# Shaping an antibody interface against polyhydroxyalkanoic acid synthase

Our target is polyhydroxyalkanoic acid synthase from Ignavibacteriota, possibly a single domain of it: MSRIKKQFQTKYKADELKNWVSAELLPNPMLSQAINQAAWNGYDLFLDTKIGKGNIIIRDYLVDIDFELNFIGSMASKTIEDTLDQEFKKLESKK

Our starting binder is an antibody Fv: VH: EVKLLESGGGLVKPGGSLKLSCTASGISSNDLIASWVRQIPEKRLEWVASIVLGLSTLYPDSVAGRFTISRDNVRNILYLQMSSLRSEDTALYYCARGVDLEYWGQGTLVTVSS VL: DIVMTQAAFSNPVTLGTSASISCRSTKSALGSDGKQILYWYLQKPGQSPQLLIYQAYIRASGVPNRFSSSGSGTDFTLRISRVEAEDVGVYYCAQRDPKSYTFGGGTKLEIK

The predicted pose of the binder on its target:
């Protein structure tokens, strides 16, 4: 059973993080090709995708990702995790 | 109509290299999984590579470290770079597309012989 | 490692009668999503393999309803009712998990 549970501490407030998720994280080719539905409820994002489903929860200085991968997602789980880690490193390296 | 066409097979000596190509028409390049499957002359089928989400690659131990699958989504071409070839790699190599291997090409023959 | 076992030949059948092809695996085909990730393929003489059945029970597009599959876990059976001459070929079961794709050795369907 493949599940991605990740917490990322950041230097940004929730509004900045929400904009970044929409503008930078979700358009990443690893993720965007597979999205069936994305639904915001405030700072909570529900994602239903061809590779699984789950939530991205945004708070000040924190992004919490909890995603249950289906069979296809499980085949690529390490690559997905590495992609997330890389994107958050890029975010934190900005001035 | 989906058409897959393999090319690049041929005769090669042990230790040599070949690069196979598979062109596709009638199918979008945004399918999530593309694969290579080989058929040994005694009619066994053996999976040899898959590429998932255009980036993640999977191989059986028999070819890991020697074969590399890659994909050009703009041109809709699937590749298999084979190196350190052995006589047991002699087979008809099929390109296959889809999660369930829904579409197959006609195969390209690779013969590894001294 | 997953090993999938099929007899090399079916019992010869008379046209219009039923045939059954068995497949046994060393690992359950049940995936984490509750689906059986088991496949059946047919390779007719001189042709590439073609998908017959996926998710253990679902016929691929264009496959006649005289093909069906039953079983679960490690044991599966493909059933062909009213066998026709065009059904001649080698039938492969296959199983997939997140790391691998494994084919059985194939079962050749013979007509009396």
């Amino acid at each position: 059973m493949s599940r991605i549970k990740k917490q990322f501490q950041t230097k940004y407030k929730a509004d900045e993080l929400k904009n970044w998720v929409s503008a930078e994280l979700l358009p990443n080719p690893m993720l965007s090709q597979a999205i069936n539905q994305a639904a915001w409820n405030g700072y909570d994002l529900f994602l239903d995708t061809k590779i699984g489903k789950g939530n991205i929860i945004i708070r000040d200085y924190l992004v919490d990702i909890d995603f249950e991968l289906n069979f296809i997602g499980s085949m690529a789980s390490k690559t997905i995790e590495d992609t997330l880690d890389q994107e958050f490193k890029k975010l934190e390296s900005k001035k | 109509e989906v058409k897959l066409l393999e090319s690049g097979g041929g005769l090669v000596k042990p230790g040599g290299s070949l690069k196979l190509s598979c062109t596709a028409s009638g199918i979008s390049s945004n399918d999530l999984i593309a694969s290579w499957v080989r058929q040994i002359p005694e009619k066994r089928l053996e999976w040899v590579a898959s590429i998932v989400l255009g980036l993640s690659t999977l191989y059986p131990d028999s070819v890991a470290g020697r074969f590399t699958i890659s994909r050009d989504n703009v041109r809709n071409i699937l590749y298999l770079q084979m190196s350190s070839l052995r006589s047991e790699d002699t087979a008809l190599y099929y390109c296959a597309r889809g999660v369930d291997l829904e579409y197959w090409g006609q195969g390209t023959l690779v013969t590894v012989s001294s | 490692d997953i090993v999938m076992t099929q007899a090399a030949f079916s019992n010869p059948v008379t046209l219009g009668t039923s045939a059954s092809i068995s497949c046994r695996s060393t690992k359950s085909a049940l995936g984490s999503d509750g689906k059986q990730i088991l496949y059946w393929y047919l390779q007719k003489p001189g042709q590439s393999p073609q998908l017959l059945i996926y998710q253990a029970y679902i016929r691929a597009s264009g496959v006649p309803n005289r093909f069906s599959s039953s079983g679960s876990g490690t044991d599966f059976t493909l059933r062909i009712s009213r066998v026709e001459a065009e059904d001649v070929g080698v039938y492969y079961c296959a199983q997939r998990d997140p790391k691998s794709y494994t084919f059985g050795g194939g079962t050749k369907l013979e007509i009396k």

Let's look at the site. Target F71, I72, M75 and A76 form a hydrophobic helical surface, flanked by T79 and the loop residues M30 and I51. The light chain covers F71, while the heavy chain takes most of the rest. Binder residues are always labelled heavy or light, and numbering is sequential along each chain.

All structures and binding effects here are computed and would need testing at the bench. Each trial starts from the best design so far, which I call the reference, and is judged against it.

## 1. Heavy S56A

In our computational screen, heavy S56A is predicted to strengthen binding. This CDR-H2 serine rests against target A76 and hydrogen-bonds to T79. Alanine gives up the bond and packs against both, suggesting that a small nonpolar group suits this spot better. We keep it.

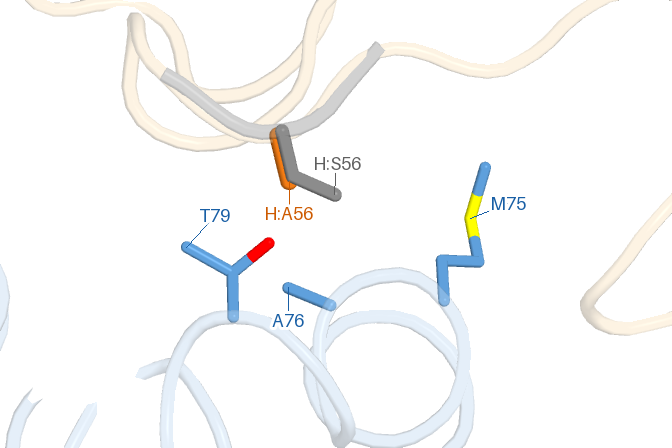
Heavy S56A beside target M75, A76 and T79, with the old side chain gray, the new one orange and target residues blue. In every panel, a dashed line is a polar contact in that particular model; a bond that most other predictions lack is treated as absent in the text.

## 2. Light S32D + D33E

We evaluate light S32D + D33E for its effect on binding, and the predicted call is neutral. In CDR-L1, aspartate preserves serine's hydrogen bond to the target M1 backbone, while glutamate loses only a glancing contact with M1. The reference stands.

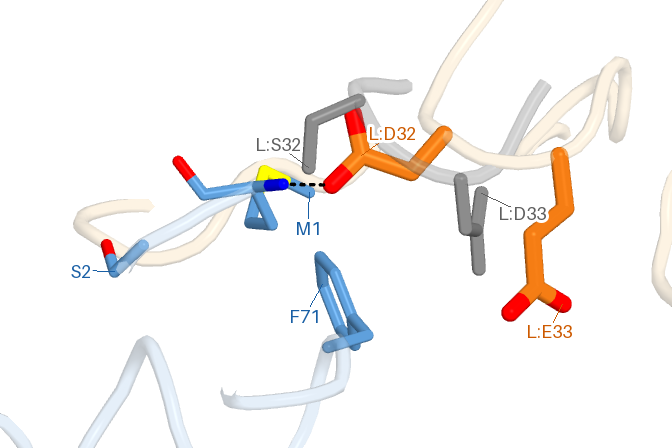
Light S32D + D33E near target M1, S2 and F71.

## 3. Heavy V99K

Here's my read on heavy V99K: probably no real difference in predicted affinity. Both residues at this CDR-H3 position lean on target I72, so lysine's hydrocarbon stem may simply stand in for valine. We stay with the reference.

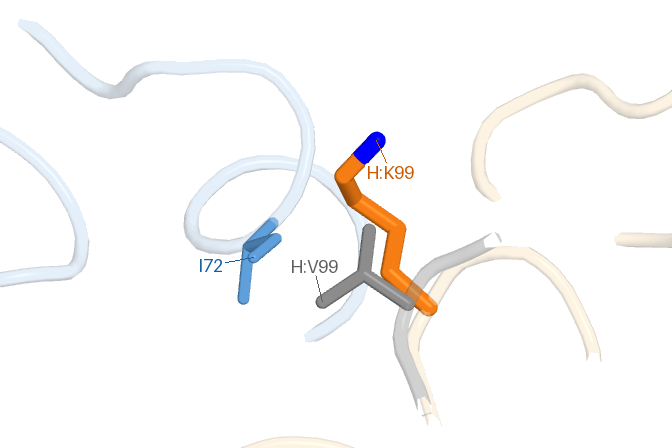
Heavy V99K next to target I72.

## 4. Light P98N

With light P98N installed, we expect an inferior binder. This CDR-L3 proline lies against target F71, S74 and M75, and a flexible, polar asparagine plausibly costs both packing and loop shape. The variant cannot be placed reliably, so its contacts are unknown. Proline stays.

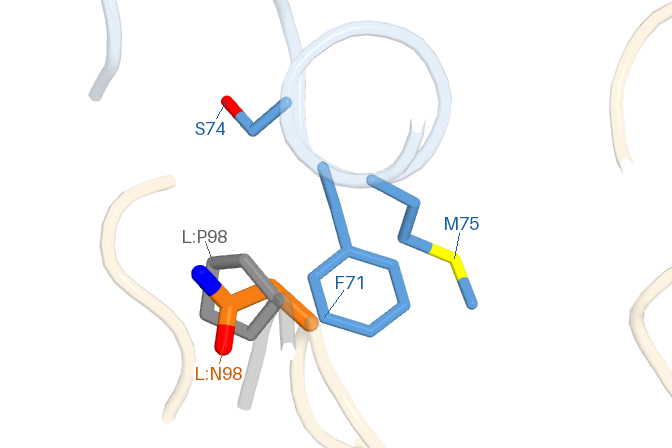
Light P98N with target F71, S74 and M75.

## 5. Heavy N30D + L55R + V99K + light R96L

Our screen predicts that heavy N30D + L55R + V99K + light R96L strengthens binding. Heavy position 30 has no lasting target contact either way, and heavy R55 retains leucine's contact with target M30. Heavy K99 now reaches target F71 as well as I72.

Light L96 still meets F71, offering the aromatic ring a nonpolar neighbor in place of a charged one. That seems sensible chemistry, but this trial cannot divide the credit. All four substitutions go forward.

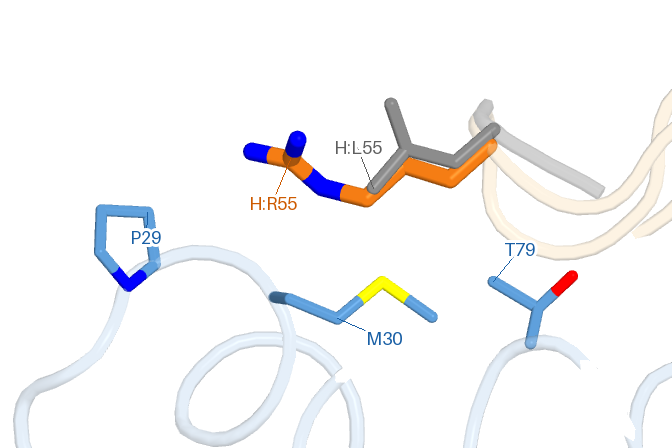
Heavy L55R beside target P29, M30 and T79.

## 6. Heavy V52G

For heavy V52G, the computed verdict on binding is strongly unfavorable. This CDR-H2 valine presses against target M75. Glycine removes the side chain, probably leaving a gap and loosening the loop, and no dependable pose emerges. We keep valine.

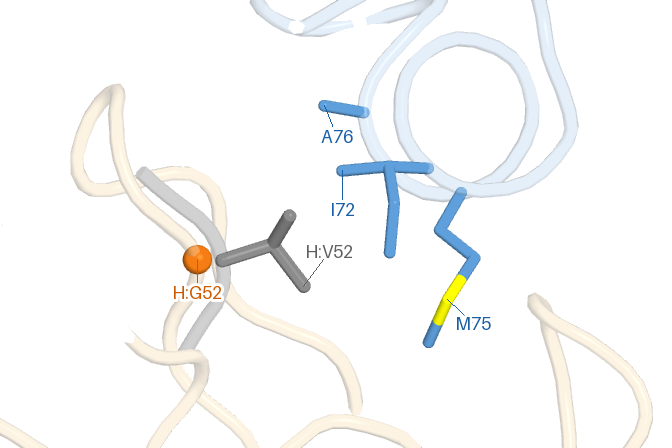
Heavy V52G laid onto the reference pose, with target I72, M75 and A76.

## 7. Heavy R55S + light L96M

My read on heavy R55S + light L96M is a probable loss in predicted affinity. Serine only grazes target M30 and T79, whereas arginine rests on M30; methionine maintains the contact with target F71. Lost reach at heavy position 55 is a plausible cause, though it isn't isolated. Neither substitution is kept.

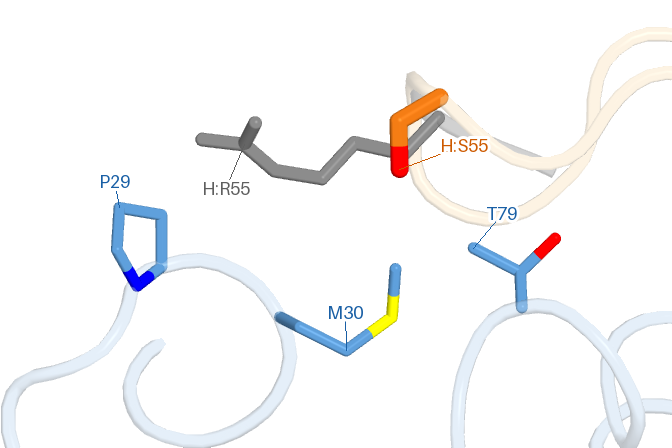
Heavy R55S near target P29, M30 and T79.

## 8. Heavy L53F

With heavy L53F installed, we expect an equivalent binder. The CDR-H2 leucine contacts target M30 and I51, and phenylalanine holds both while adding I72. The site apparently accepts a larger hydrophobic group without rewarding it, so leucine stays.

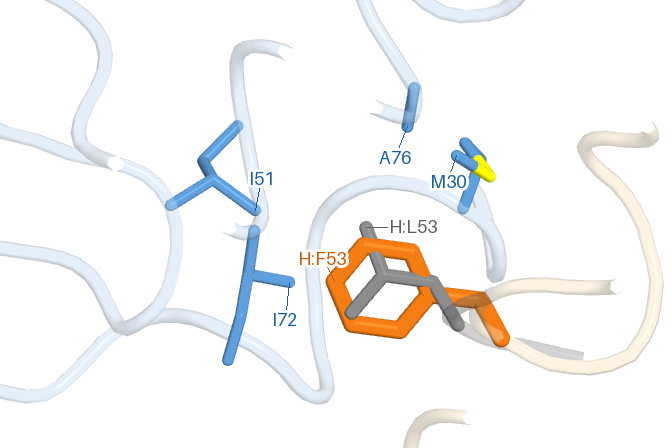
Heavy L53F among target M30, I51, I72 and A76.

## 9. Heavy R55I + light L96M + D97V + P98I

In our screen, heavy R55I + light L96M + D97V + P98I is predicted to weaken binding sharply. Several contacts actually appear: heavy I55 adds target T79, heavy L53 reaches I80, and light M96 and light K99 meet M75.

But light V97 loses a faint touch on target F71, and light I98 gives up proline's hold on F71, S74 and M75. Given trial 4, I suspect the missing proline, although any of the substitutions could contribute. We discard the set.

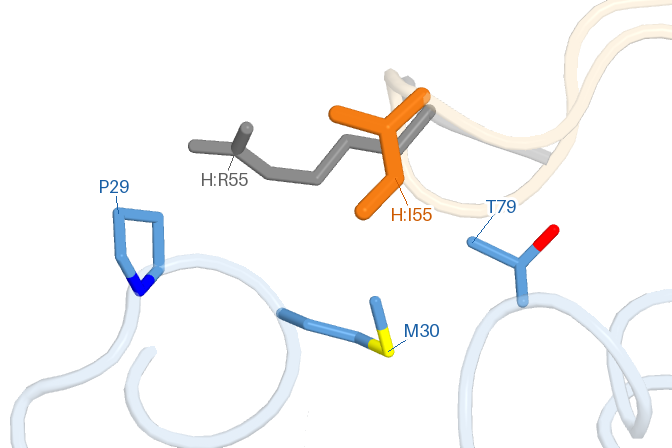
Heavy R55I with target P29, M30 and T79.

## 10. Heavy L32N + R55G + L58F + light D97S

We evaluate heavy L32N + R55G + L58F + light D97S, and the binding prediction is strongly unfavorable. In the reference, heavy L32, R55 and L58 cover target I72, M30 and M75 respectively, while light D97 skims F71. Disturbing several hydrophobic contacts together may be too much, but without a trustworthy pose I can't locate the damage. The reference holds.

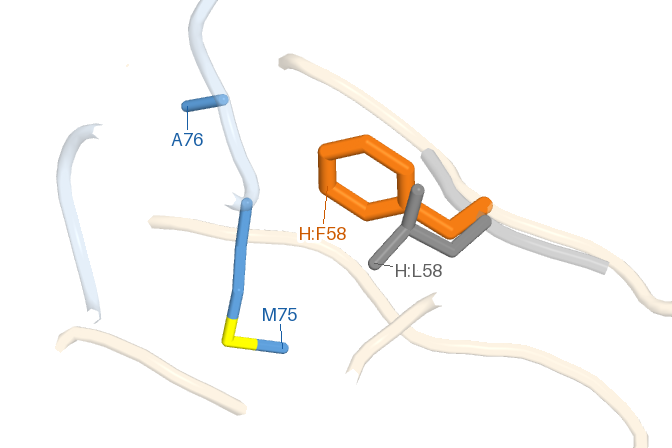
Heavy L58F laid onto the reference pose, beside target M75 and A76.

## 11. Heavy V52T + L58E + K99I + light L96Q

Here's my read on heavy V52T + L58E + K99I + light L96Q: probably a large loss in predicted affinity. Heavy V52 and L58 normally contact target M75, heavy K99 spans F71 and I72, and light L96 meets F71. Three of the substitutions bring polar or charged groups to this greasy surface, a likely mismatch, though the variant's placement is too uncertain to check. None goes forward.

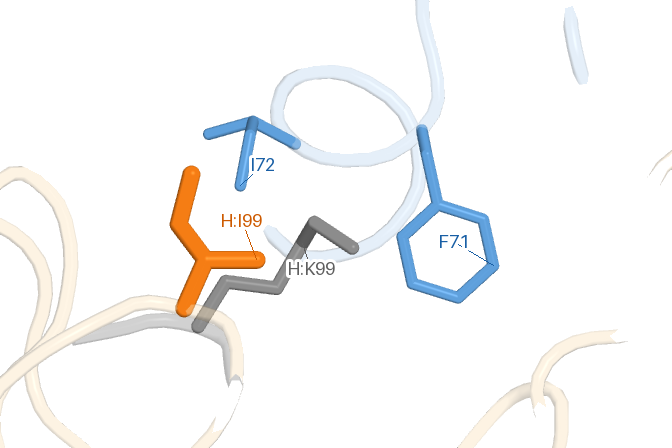
Heavy K99I laid onto the reference pose, with target F71 and I72.

## 12. Light D97S

With light D97S alone installed, we expect a superior binder. Aspartate and serine both just brush target F71, so the contacts don't explain the gain; perhaps CDR-L3 benefits from shedding the charge. We keep it. Notice that this substitution is also in trial 10, where the combined result conceals its value.

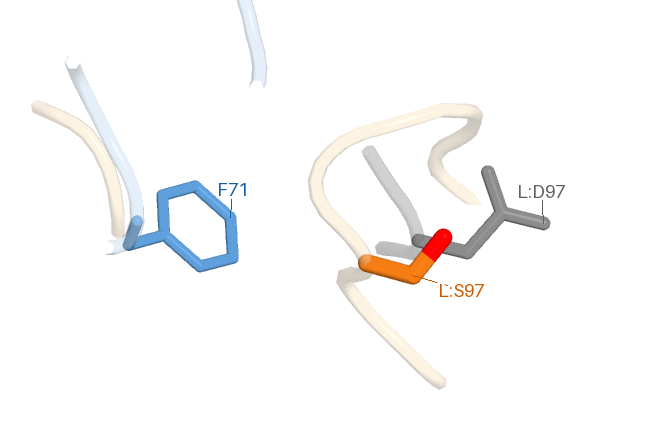
Light D97S near target F71.

## 13. Light L96R

Our screen predicts that light L96R weakens binding. Leucine touches target F71 only lightly in this reference, and arginine makes fuller contact. Heavy L32 also gains target Q33, and light D33 gains M1.

However, heavy K99 loses target F71, and light Y101 loses F71 and M75. I infer that arginine disrupts its neighbors' packing around the ring. We retain leucine.

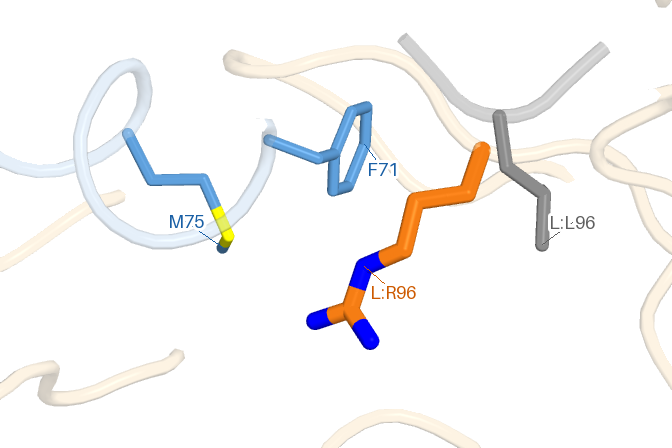
Light L96R beside target F71 and M75.

## 14. Heavy V52Y

For heavy V52Y, the computed call on binding is strongly unfavorable. Tyrosine probably cannot fit where valine meets target M75, though there is no reliable pose to confirm a clash. Taken with the glycine result, this suggests a narrow size preference. Valine stays.

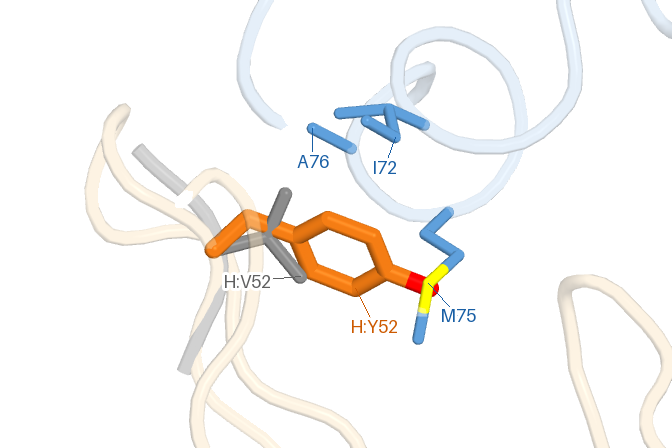
Heavy V52Y laid onto the reference pose, among target I72, M75 and A76.

## 15. Heavy I33V + G54V

My read on heavy I33V + G54V is a probable gain in predicted affinity. In CDR-H1, the smaller heavy V33 keeps target I72 and M75. In CDR-H2, heavy V54 settles against P29 and M30, where glycine has no stable contact.

Nearby, heavy L32 picks up target Q33, and heavy R55 meets T79 and hydrogen-bonds to T83. The broader footprint may explain the gain, but neither substitution is tested alone. Both join the reference.

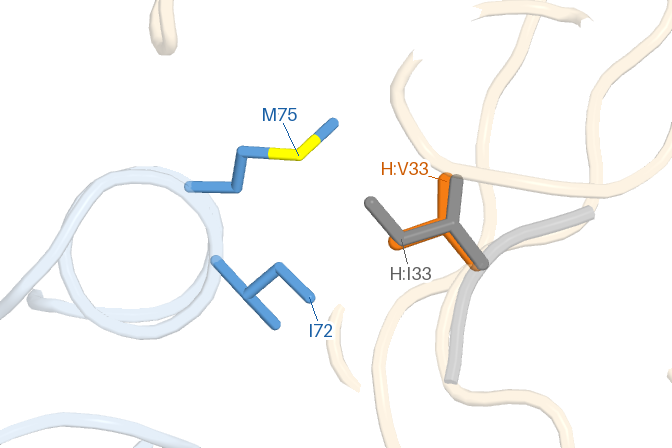
Heavy I33V against target I72 and M75.

## 16. Light S32D

With light S32D installed, the design is expected to bind about equally well. Either residue hydrogen-bonds to the target M1 backbone, and as in trial 2, the charge seems to add nothing. We keep serine.

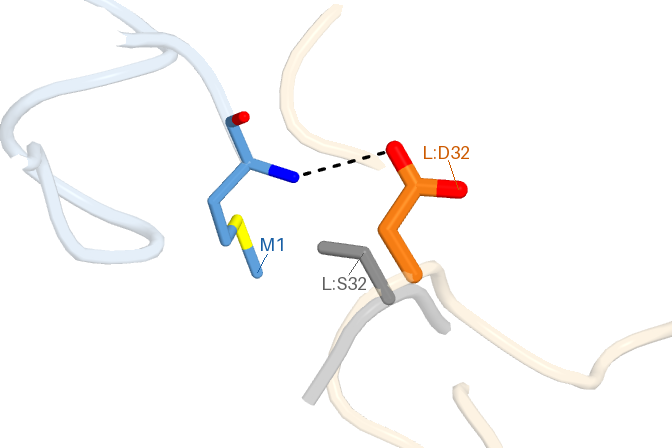
Light S32D next to target M1.

## 17. Heavy A56S + K99V

In our screen, heavy A56S + K99V is predicted to weaken binding. Serine keeps target A76 and T79 and restores the hydrogen bond to T79. Valine holds I72 but loses F71, as does light Y101. Either reversion could be responsible, and the recovered bond does not rescue the pair. The reference is unchanged.

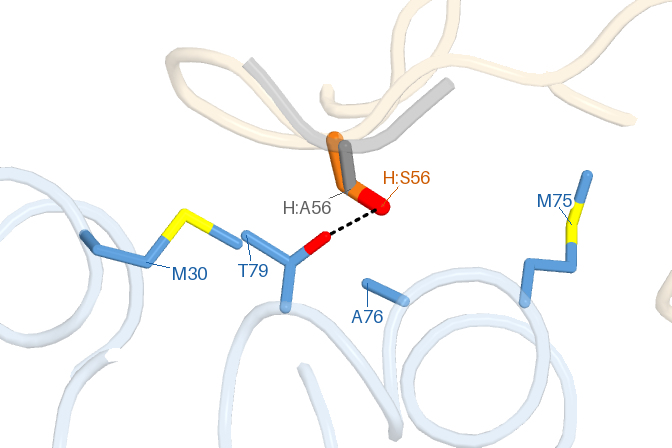
Heavy A56S with target M30, M75, A76 and T79.

## What this target wants

The best design comes from trial 15 and is predicted to bind far better than the start, with a confidently modelled interface. It carries heavy N30D + I33V + G54V + L55R + S56A + V99K and light R96L + D97S.

Here is its sequence: VH: EVKLLESGGGLVKPGGSLKLSCTASGISSDDLVASWVRQIPEKRLEWVASIVLVRATLYPDSVAGRFTISRDNVRNILYLQMSSLRSEDTALYYCARGKDLEYWGQGTLVTVSS VL: DIVMTQAAFSNPVTLGTSASISCRSTKSALGSDGKQILYWYLQKPGQSPQLLIYQAYIRASGVPNRFSSSGSGTDFTLRISRVEAEDVGVYYCAQLSPKSYTFGGGTKLEIK

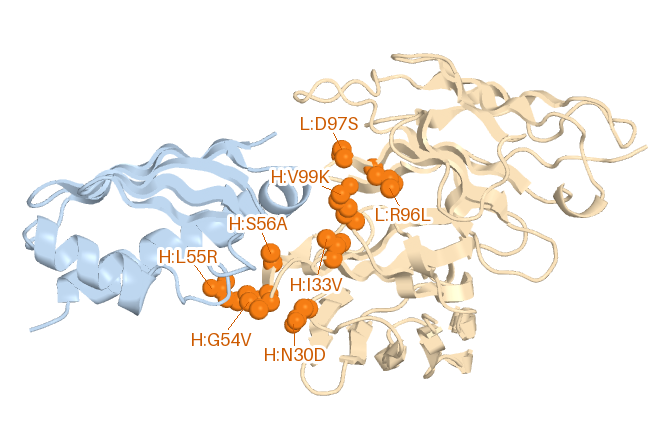
The whole final complex, with the target pale blue, the binder pale orange and side chains that differ from the start as orange spheres.

The predictions favor close nonpolar packing around target F71, I72 and M75. That means a compact valine at heavy 52 and proline at light 98, supported by heavy L32, V33 and L58, the long heavy K99 and aromatic light Y101. They prefer leucine to arginine at light 96, and serine to aspartate at light 97.

Toward target P29, M30 and T79, they favor a loop with leucine or phenylalanine at heavy 53, valine at heavy 54, a far-reaching arginine at heavy 55 and a small alanine at heavy 56. The evidence for that valine and arginine comes only from combinations.

They argue against hollowing out or overfilling heavy 52, replacing light P98, or bringing several polar groups onto the hydrophobic patch. And an extra contact or hydrogen bond is not enough by itself to improve predicted binding.